# Side-chain swaps in a minibinder against KaiB

The target is the circadian clock protein KaiB from Chitinophaga.

Target sequence: MKGVHAEDNTIGVTNDDSGSAEYSLRLFISGASANSAKAVLNLISVCDTYIKGRYALEVIDIFQDHELAQKEHITAVPSLIIKTPLSAKTLVGNMSNCQKILQELRLTT

Starting binder sequence: SPVSAAAKYIALLIPYLMKYGVRLRITLISRGGGYGIRITDVSNAKNLDKVEEVLEEVKEEVKDENEELEAQLDKLLAAVRARKQ

A model of the two together, with the target as the first chain:
């Protein structure tokens, strides 16, 4: 019995536990602008410095997934939603302020 | 500590893929010292020739630096090439 079918539109390597990471992050951006690229790089740099191995980051372009942005009440981009088991926090901006990201990750006193 | 080369290239790749219409829900999973990438849809890509060019360029930049990322890029390239038929 050959019931296995190739994934219809998914490519790349997929880990099955992305929703169980200690930090679940969603970064909403506006296309391929320089500000969007900077936000992505800034955020990954912080995450790899402080929470490497403990996060899943989903990058979402509001122009191609505006329904999700509406569902999450995103009114400005870039915006970062940080979800932990205990809380959910939203940051707005290009993620250039490392200290603010650390505060919302609860990594500073 | 420094950002890994793989994470850096993934961060730069995402805006270029989005520019050419590759599905925007790209998930980077950092667990146990490694990375997983999920890209859910290339069916709406606006310019597959450009997407292929970008992917080939990034693959050359990461050559011999990260076997898992090279494999992920090869899978993406195969999907793009299949859609160009």
């Amino acid at each position: 019995m050959k019931g296995v079918h190739a994934e219809d539109n998914t490519i790349g390597v997929t880990n099955d536990d992305s929703g169980s990471a200690e930090y679940s992050l969603r970064l909403f951006i506006s296309g391929a602008s320089a500000n969007s690229a900077k936000a992505v790089l800034n955020l990954i740099s912080v995450c790899d410095t402080y929470i490497k191995g403990r996060y899943a980051l989903e990058v979402i372009d509001i122009f191609q997934d505006h329904e999700l942005a509406q569902k999450e009440h995103i009114t400005a981009v870039p915006s970062l939603i940080i979800k932990t088991p205990l809380s959910a926090k939203t940051l707005v901006g290009n993620m250039s302020n490392c200290q603010k990201i650390l505060q919302e990750l609860r990594l500073t006193t | 500590s420094p950002v890994s080369a793989a994470a850096k290239y993934i961060a730069l790749l995402i805006p270029y893929l989005m520019k050419y219409g590759v599905r925007l829900r790209i998930t980077l999973i950092s667990r146990g010292g490694g990375y997983g990438i999920r890209i859910t849809d290339v069916s709406n890509a606006k310019n597959l020739d450009k997407v292929e060019e970008v992917l080939e360029e990034v693959k050359e930049e990461v050559k011999d630096e990260n076997e898992e990322l090279e494999a992920q890029l090869d899978k993406l390239l195969a999907a793009v090439r299949a859609r160009k038929q």

All structures and outcomes here come from computational predictions of the binding interface, with nothing measured experimentally.

## Round 1: Arg31Met

Arg31Met leaves the binder about as sticky toward the target in the prediction. On the binder's first strand, Arg31 only grazes target Asp17, Ser20 and Gly53. Methionine rests against target Ala21, and binder Gly32 gains a backbone hydrogen bond to target Gly53. The new contacts bring no clear advantage, so the starting design remains the reference, the best design so far.

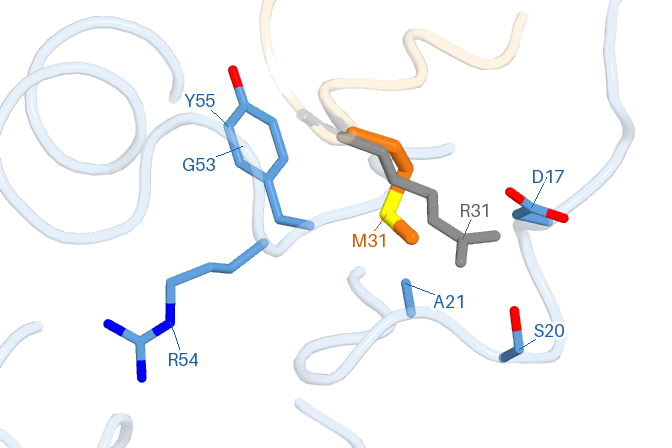
Arg31Met, with the old side chain gray, the new one orange, and target Asp17, Ser20, Ala21 and Gly53 among the residues in blue. Each close-up shows one of several predicted models, with close polar atoms joined by dashes; the text follows the consensus of the predictions, so the two can differ.

## Round 2: Gly36Asn and Ala79Gly

The short version for Gly36Asn with Ala79Gly: likely better binding. On the binder's second strand, Asn36 packs against target Val13, which glycine hardly reaches. In its third helix, Gly79 gives up most of alanine's contact with target Ile11. Binder Arg38 also gains a salt bridge to target Asp16. Neither swap is tested alone, so neither gets individual credit, and both enter the reference.

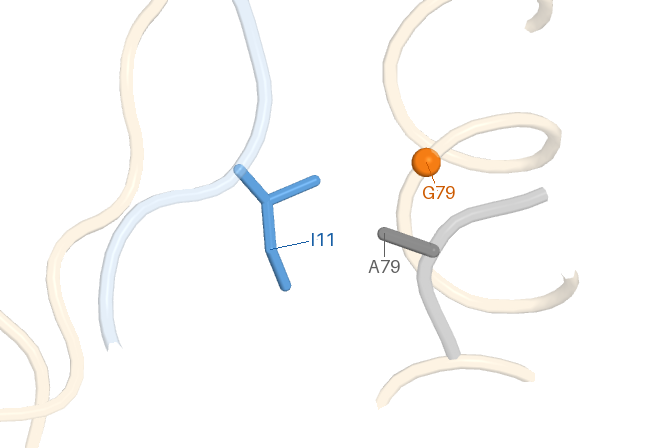
Ala79Gly beside target Ile11, with the old binder laid onto the new pose.

## Round 3: Leu24Asn

Leu24Asn appears beneficial to predicted binding. On the binder's first strand, Leu24 hydrogen-bonds through its backbone to target Gln64, whereas asparagine only brushes that residue and target Val59. Elsewhere, binder Asn36 and Arg38 gain hydrogen bonds to target Asp16 and Ser18, respectively, while binder Arg31 loses a salt bridge to target Asp17. The local contacts do not explain the gain, which may be indirect. The swap is kept.

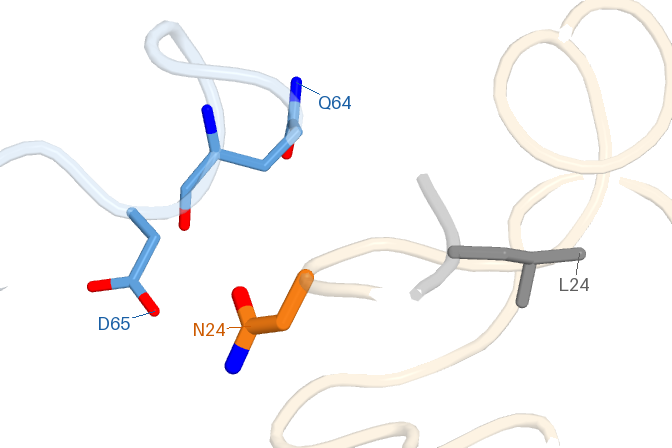
Leu24Asn near target Gln64 and Asp65, with the old binder laid onto the new pose.

## Round 4: Ser30Met

Ser30Met underperforms the reference by a wide margin in the prediction. Ser30, on the binder's first strand, hydrogen-bonds to the backbone of target Gly53, and both packs and pairs backbones with target Tyr55. With methionine, the complex cannot be modelled confidently, so there are no new contacts to read. Losing the hydroxyl, perhaps with added crowding, is a plausible cause. Serine stays.

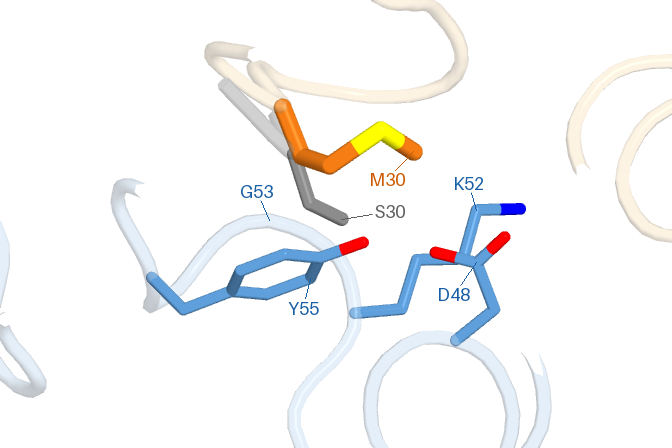
Ser30Met with target Asp48, Lys52, Gly53 and Tyr55.

## Round 5: Pro15Glu

On this prediction, Pro15Glu would make binding stronger. Pro15, in the binder's first helix, sits against target Ala32 and Ala37, while glutamate only skims Ala32. Farther away, binder Val42 gains a backbone hydrogen bond to target Asn9 and contact with target Ile11. Proline lacks the backbone NH used in helical hydrogen bonding, so its removal may help the helix settle. Glu15 joins the reference.

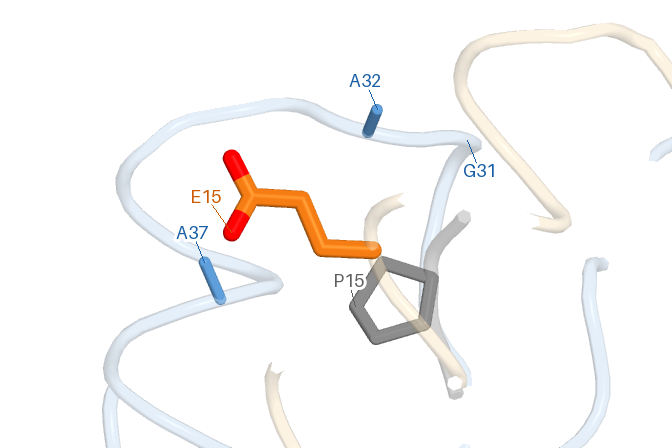
Pro15Glu beside target Gly31, Ala32 and Ala37.

## Round 6: Leu28Phe

For complex formation, Leu28Phe is a predicted loss. At this position on the binder's first strand, both residues contact target Ile44 and Tyr55 and pair backbones with target Leu57. The unchanged contacts leave the result unexplained, though a larger, rigid ring may fit this hydrophobic spot less comfortably. The reference keeps leucine.

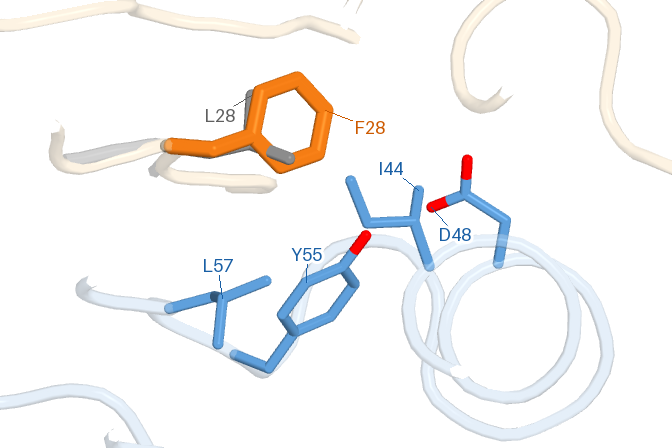
Leu28Phe among target Ile44, Asp48, Tyr55 and Leu57.

## Round 7: Tyr35Leu and Ile39Tyr

Together, Tyr35Leu and Ile39Tyr render the modelled binder less sticky toward the target. Both lie on its second strand. Binder Tyr35 touches and hydrogen-bonds to target Asp48, while leucine, with no hydroxyl, finds no stable partner. Binder Tyr39 preserves the backbone bond to target Ile11, but binder Val42 loses its hold on target Asn9 and Ile11. The lost Asp48 bond is a reasonable suspect, although the swaps cannot be separated. Neither is kept.

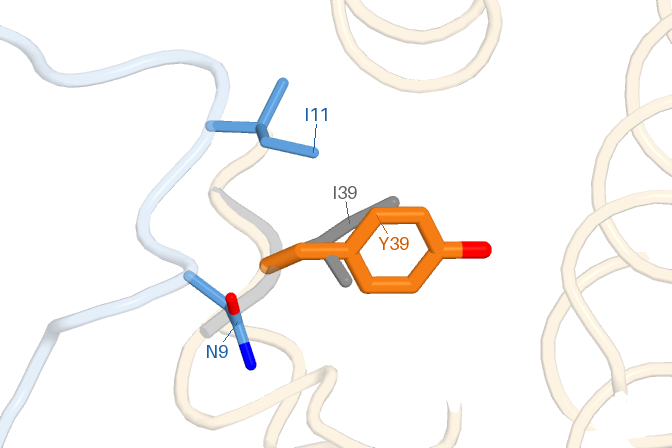
Ile39Tyr next to target Asn9 and Ile11.

## Round 8: Ala11Phe

In short, Ala11Phe is expected to improve binding. Ala11, in the binder's first helix, touches target Val40 and Leu41. Phenylalanine spreads across target Ile29, Ala32, Ser36, Ala37 and Val40, probably burying a largely nonpolar patch that a methyl group cannot cover. Other contacts along the helix shift: binder Val3 picks up target Ile44 and Ser45, while binder Ala7 and Ile10 let go of Ile44. Phe11 is carried forward.

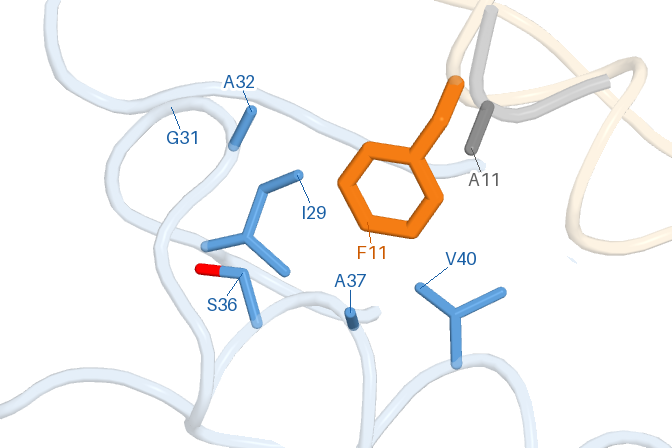
Ala11Phe with target Ile29, Ala32, Ser36, Ala37 and Val40, the old binder laid onto the new pose.

## Round 9: Phe11Ile

Phe11Ile appears largely inconsequential for predicted binding. Isoleucine retains target Ala32, Ser36 and Ala37 but drops Ile29 and Val40, the latter now met by binder Ala7. Taken with the previous round, this suggests that the site favors a hydrophobic side chain larger than alanine without requiring an aromatic ring. The reference retains phenylalanine.

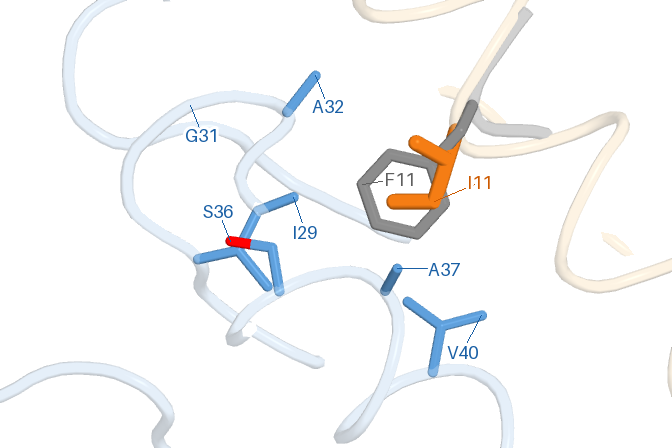
Phe11Ile with target Ile29, Ala32, Ser36, Ala37 and Val40.

## Round 10: Ile10Leu and Leu28Lys

The pair Ile10Leu and Leu28Lys is predicted to fall far below the reference. Beforehand, Ile10 in the binder's first helix touches target Val59, and binder Leu28 lies against target Ile44 while pairing backbones with target Leu57. Afterward, no reliable bound arrangement emerges. Placing lysine's charge against a hydrophobic surface is the likelier problem, but Ile10Leu may contribute. Both are dropped.

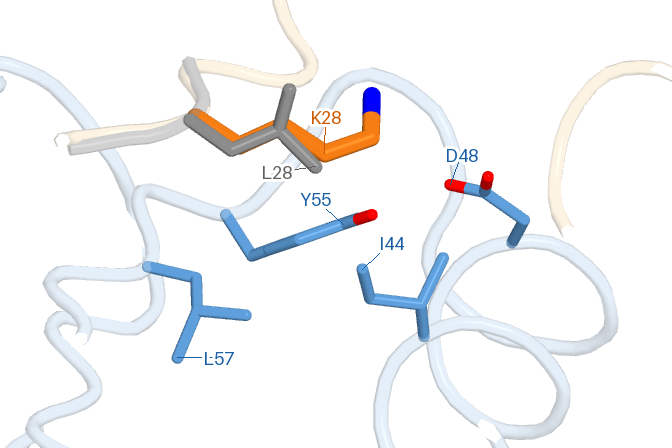
Leu28Lys with target Ile44, Asp48, Tyr55 and Leu57.

## Round 11: Arg25Ser

As modelled, Arg25Ser would weaken binding. From the binder's first strand, Arg25 forms salt bridges with target Glu58 and Asp65 and lies along target Glu58, Ile60 and Leu68. Serine manages only contact and a hydrogen bond with Glu58. Arginine's reach and charge seem to be worth more than the cost of sitting near the target's positive Arg26, and it stays in the reference.

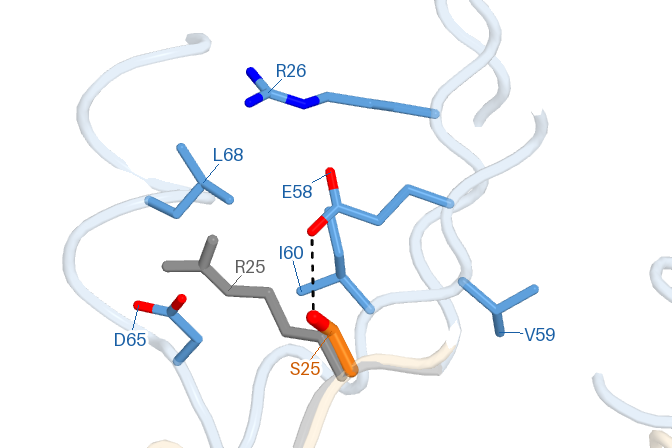
Arg25Ser among target Arg26, Glu58, Ile60, Asp65 and Leu68.

## Round 12: Ser30Ile

The computed consequence of Ser30Ile for complex formation is a large loss. Isoleucine keeps the backbone pairing with target Tyr55 and presses against target Gly53 and Tyr55, but cannot supply serine's hydrogen bond to the Gly53 backbone. Binder Leu28 also loses target Ile44. Nonpolar contact is apparently a poor substitute for that polar bond, and the swap is discarded.

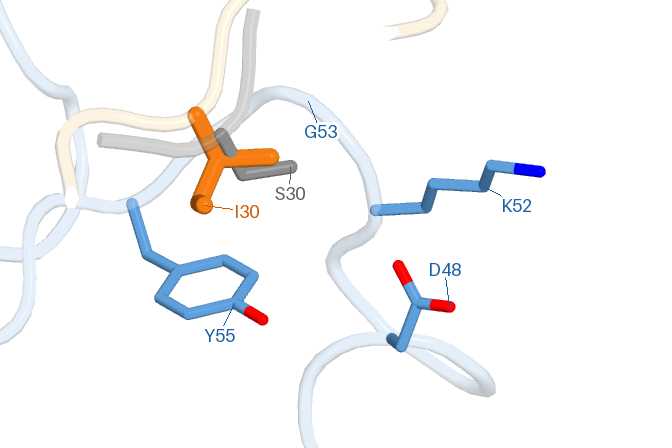
Ser30Ile beside target Asp48, Lys52, Gly53 and Tyr55.

## Round 13: Arg23Gln

Arg23Gln is predicted to make the binder less sticky. Arg23, in a binder loop, touches target Gln64 and hydrogen-bonds to its backbone. The shorter glutamine keeps the contact without the bond. The first helix also trades contacts, with binder Phe11 losing target Ile29 and binder Ala7 gaining target Ile44, so the missing bond may be only part of the cause. The reference is unchanged.

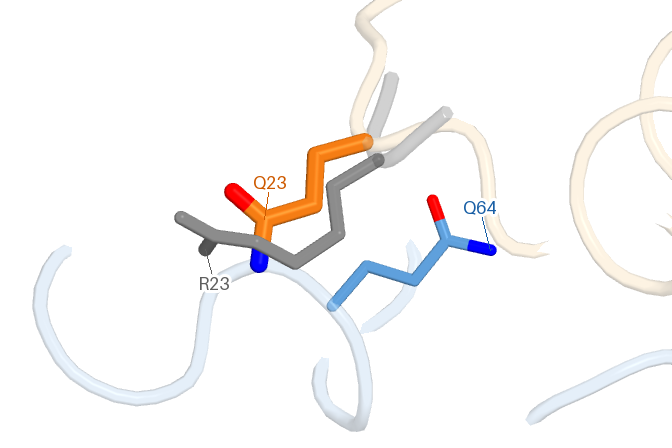
Arg23Gln next to target Gln64.

## Round 14: Ser30Gly

The short version for Ser30Gly: much worse predicted binding. Glycine preserves the backbone pairing with target Tyr55 but loses both the packing against it and the hydrogen bond to target Gly53. Crowding cannot explain this result. Methionine, isoleucine and glycine all lack serine's hydroxyl, making its loss the simplest shared explanation. Binder Ser30 stays.

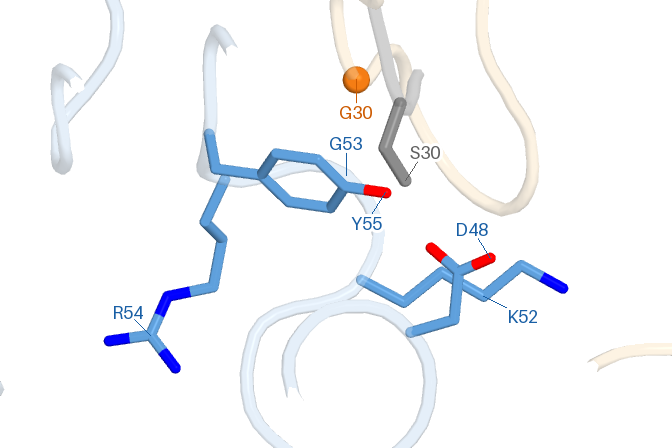
Ser30Gly with target Asp48, Lys52, Gly53, Arg54 and Tyr55.

## Round 15: Ile14Met

Ile14Met looks roughly neutral for computed binding. Ile14, in the binder's first helix, rests on target Val59, and methionine keeps that contact while extending to target Ile29. The extra reach may be offset by the cost of ordering a more flexible side chain. The reference keeps isoleucine.

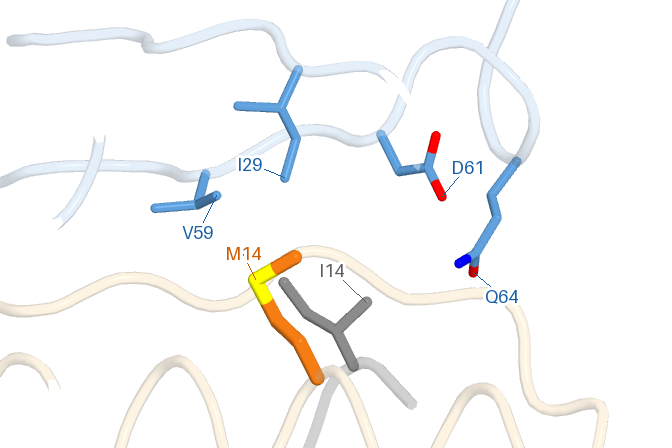
Ile14Met near target Ile29, Val59, Asp61 and Gln64.

## Round 16: Asp41Glu

Asp41Glu about matches the reference in the prediction. On the binder's second strand, either residue pairs backbones with target Asn9, although glutamate loses a further hydrogen bond to it. Among shifts in the first helix, binder Ser4 gains a hydrogen bond to target Asp48. Preserving both the charge and the backbone pairing may explain the tolerance. The swap is not adopted.

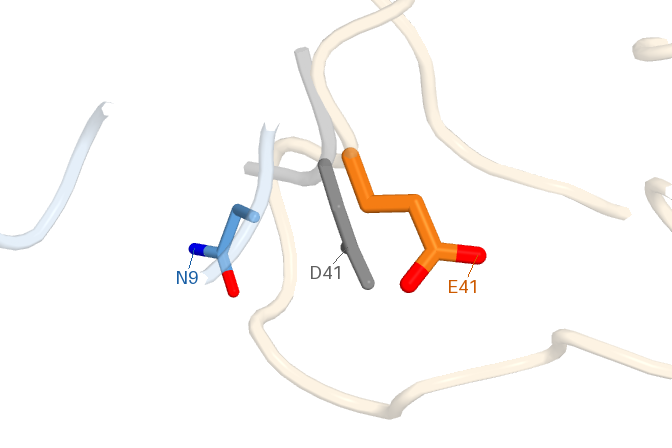
Asp41Glu beside target Asn9.

## Round 17: Arg38His

On this prediction, Arg38His would leave binding much the same. Arg38, on the binder's second strand, leans on target Thr10. Histidine adds contact with target Gly12 and Val13 and a hydrogen bond to target Asp17. Meanwhile, binder Ile29 and Asn36 lose target Val13, so the gains and losses plausibly cancel. Arginine remains.

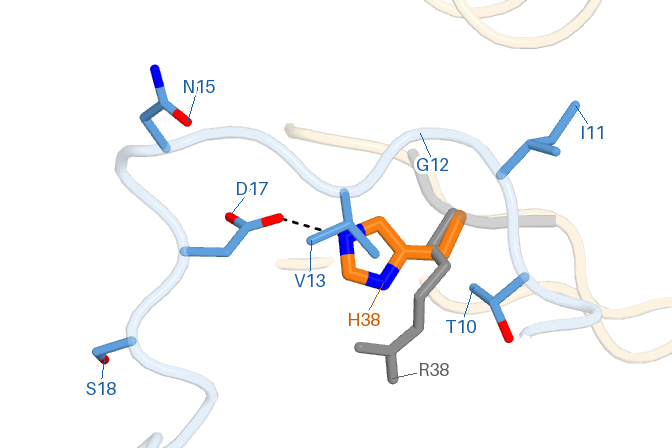
Arg38His with target Thr10, Gly12, Val13 and Asp17.

## Round 18: Ile26Leu

Ile26Leu brings a predicted loss in complex formation. Both residues make the same backbone bond from the binder's first strand to target Val59, so direct contacts offer no explanation. In the first helix, binder Ile10 moves from target Val59 to Ile44, and binder Ile14 replaces Phe11 against target Ile29. Isoleucine's beta-branching generally suits strands and may better support this one. It stays in the reference.

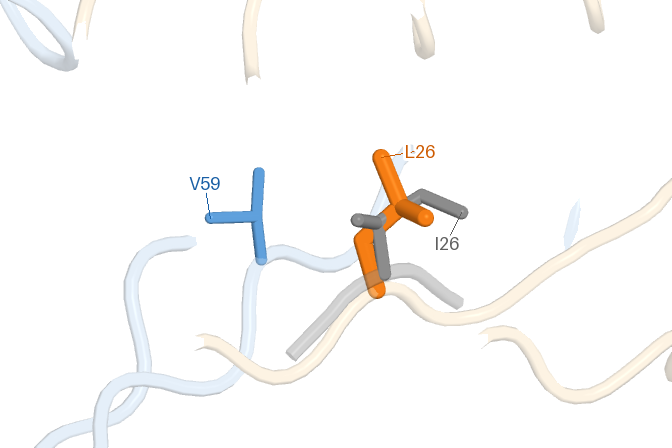
Ile26Leu next to target Val59.

## Round 19: Ile29Phe

Ile29Phe makes the modelled binder neither clearly more nor less sticky. On the binder's first strand, Ile29 touches target Val13 and Ser18. Phenylalanine keeps Val13 and exchanges Ser18 for target Ala56. This looks like an even trade at a position with room for either hydrophobic shape, and the reference stands.

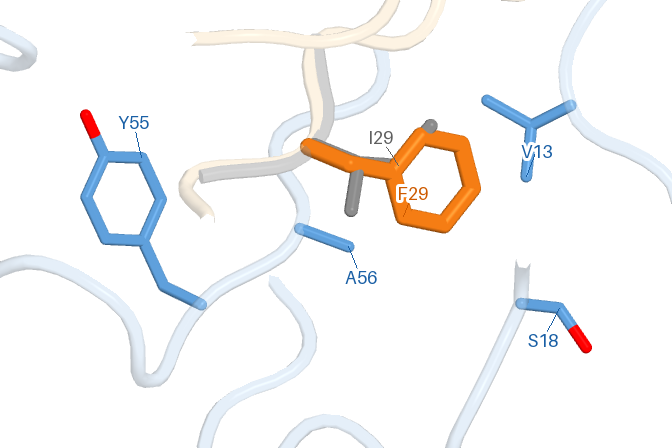
Binder swap Ile29Phe among target Val13, Ser18, Tyr55 and Ala56.

## The final design and what the predictions favor

The best design is the one from round 8, carrying Ala11Phe, Pro15Glu, Leu24Asn, Gly36Asn and Ala79Gly. It is predicted to bind far better than the start, with a confidently modelled interface.

Final binder sequence: SPVSAAAKYIFLLIEYLMKYGVRNRITLISRGGGYNIRITDVSNAKNLDKVEEVLEEVKEEVKDENEELEAQLDKLLAGVRARKQ

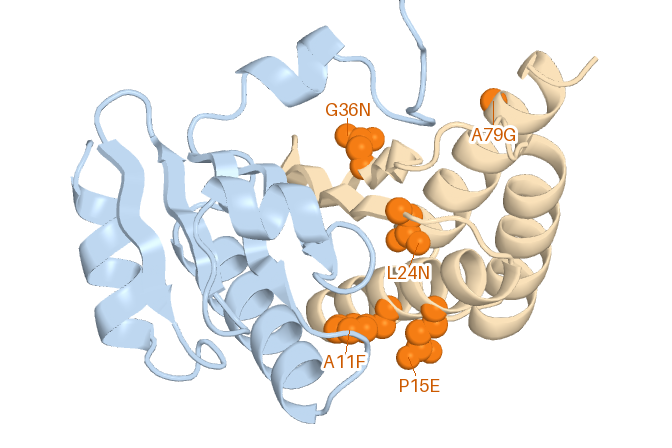
The whole final complex, with the target pale blue, the binder pale orange and side chains that differ from the start as orange spheres.

The predictions favor a binder that pairs backbones with KaiB along its first strand, where binder Ile26, Leu28 and Ser30 meet target Val59, Leu57 and Tyr55, respectively. Side chains matter even when this pairing survives. Binder position 30 strongly favors serine, probably for its hydrogen bond to target Gly53. Position 28 favors a medium-sized aliphatic residue against target Ile44, and position 26 prefers isoleucine to leucine.

Nearby, long, positively charged side chains are favored: binder Arg25 for target Glu58 and Asp65, and binder Arg23 for the backbone of target Gln64. In the final model, binder Asn24 also hydrogen-bonds to that glutamine.

On the binder's first helix, the predictions favor a substantial hydrophobic residue at position 11, either phenylalanine or isoleucine, over target Ala32, Ser36 and Ala37. They also prefer glutamate to proline at position 15. The second strand pairs with the target's loop at Asn9 and Ile11 and presents binder Tyr35 to target Asp48, though the evidence for that tyrosine, as for binder Asn36 and Gly79, comes only from paired swaps.

Binder positions 14, 29, 31, 38 and 41 each tolerate the alternative tried, and new contacts there bring no clear predicted gain. The predictions argue most strongly against replacing binder Ser30. They also disfavor trading the arginines at 23 and 25 for shorter neutral residues, and putting an aromatic ring or, probably, a charge at position 28.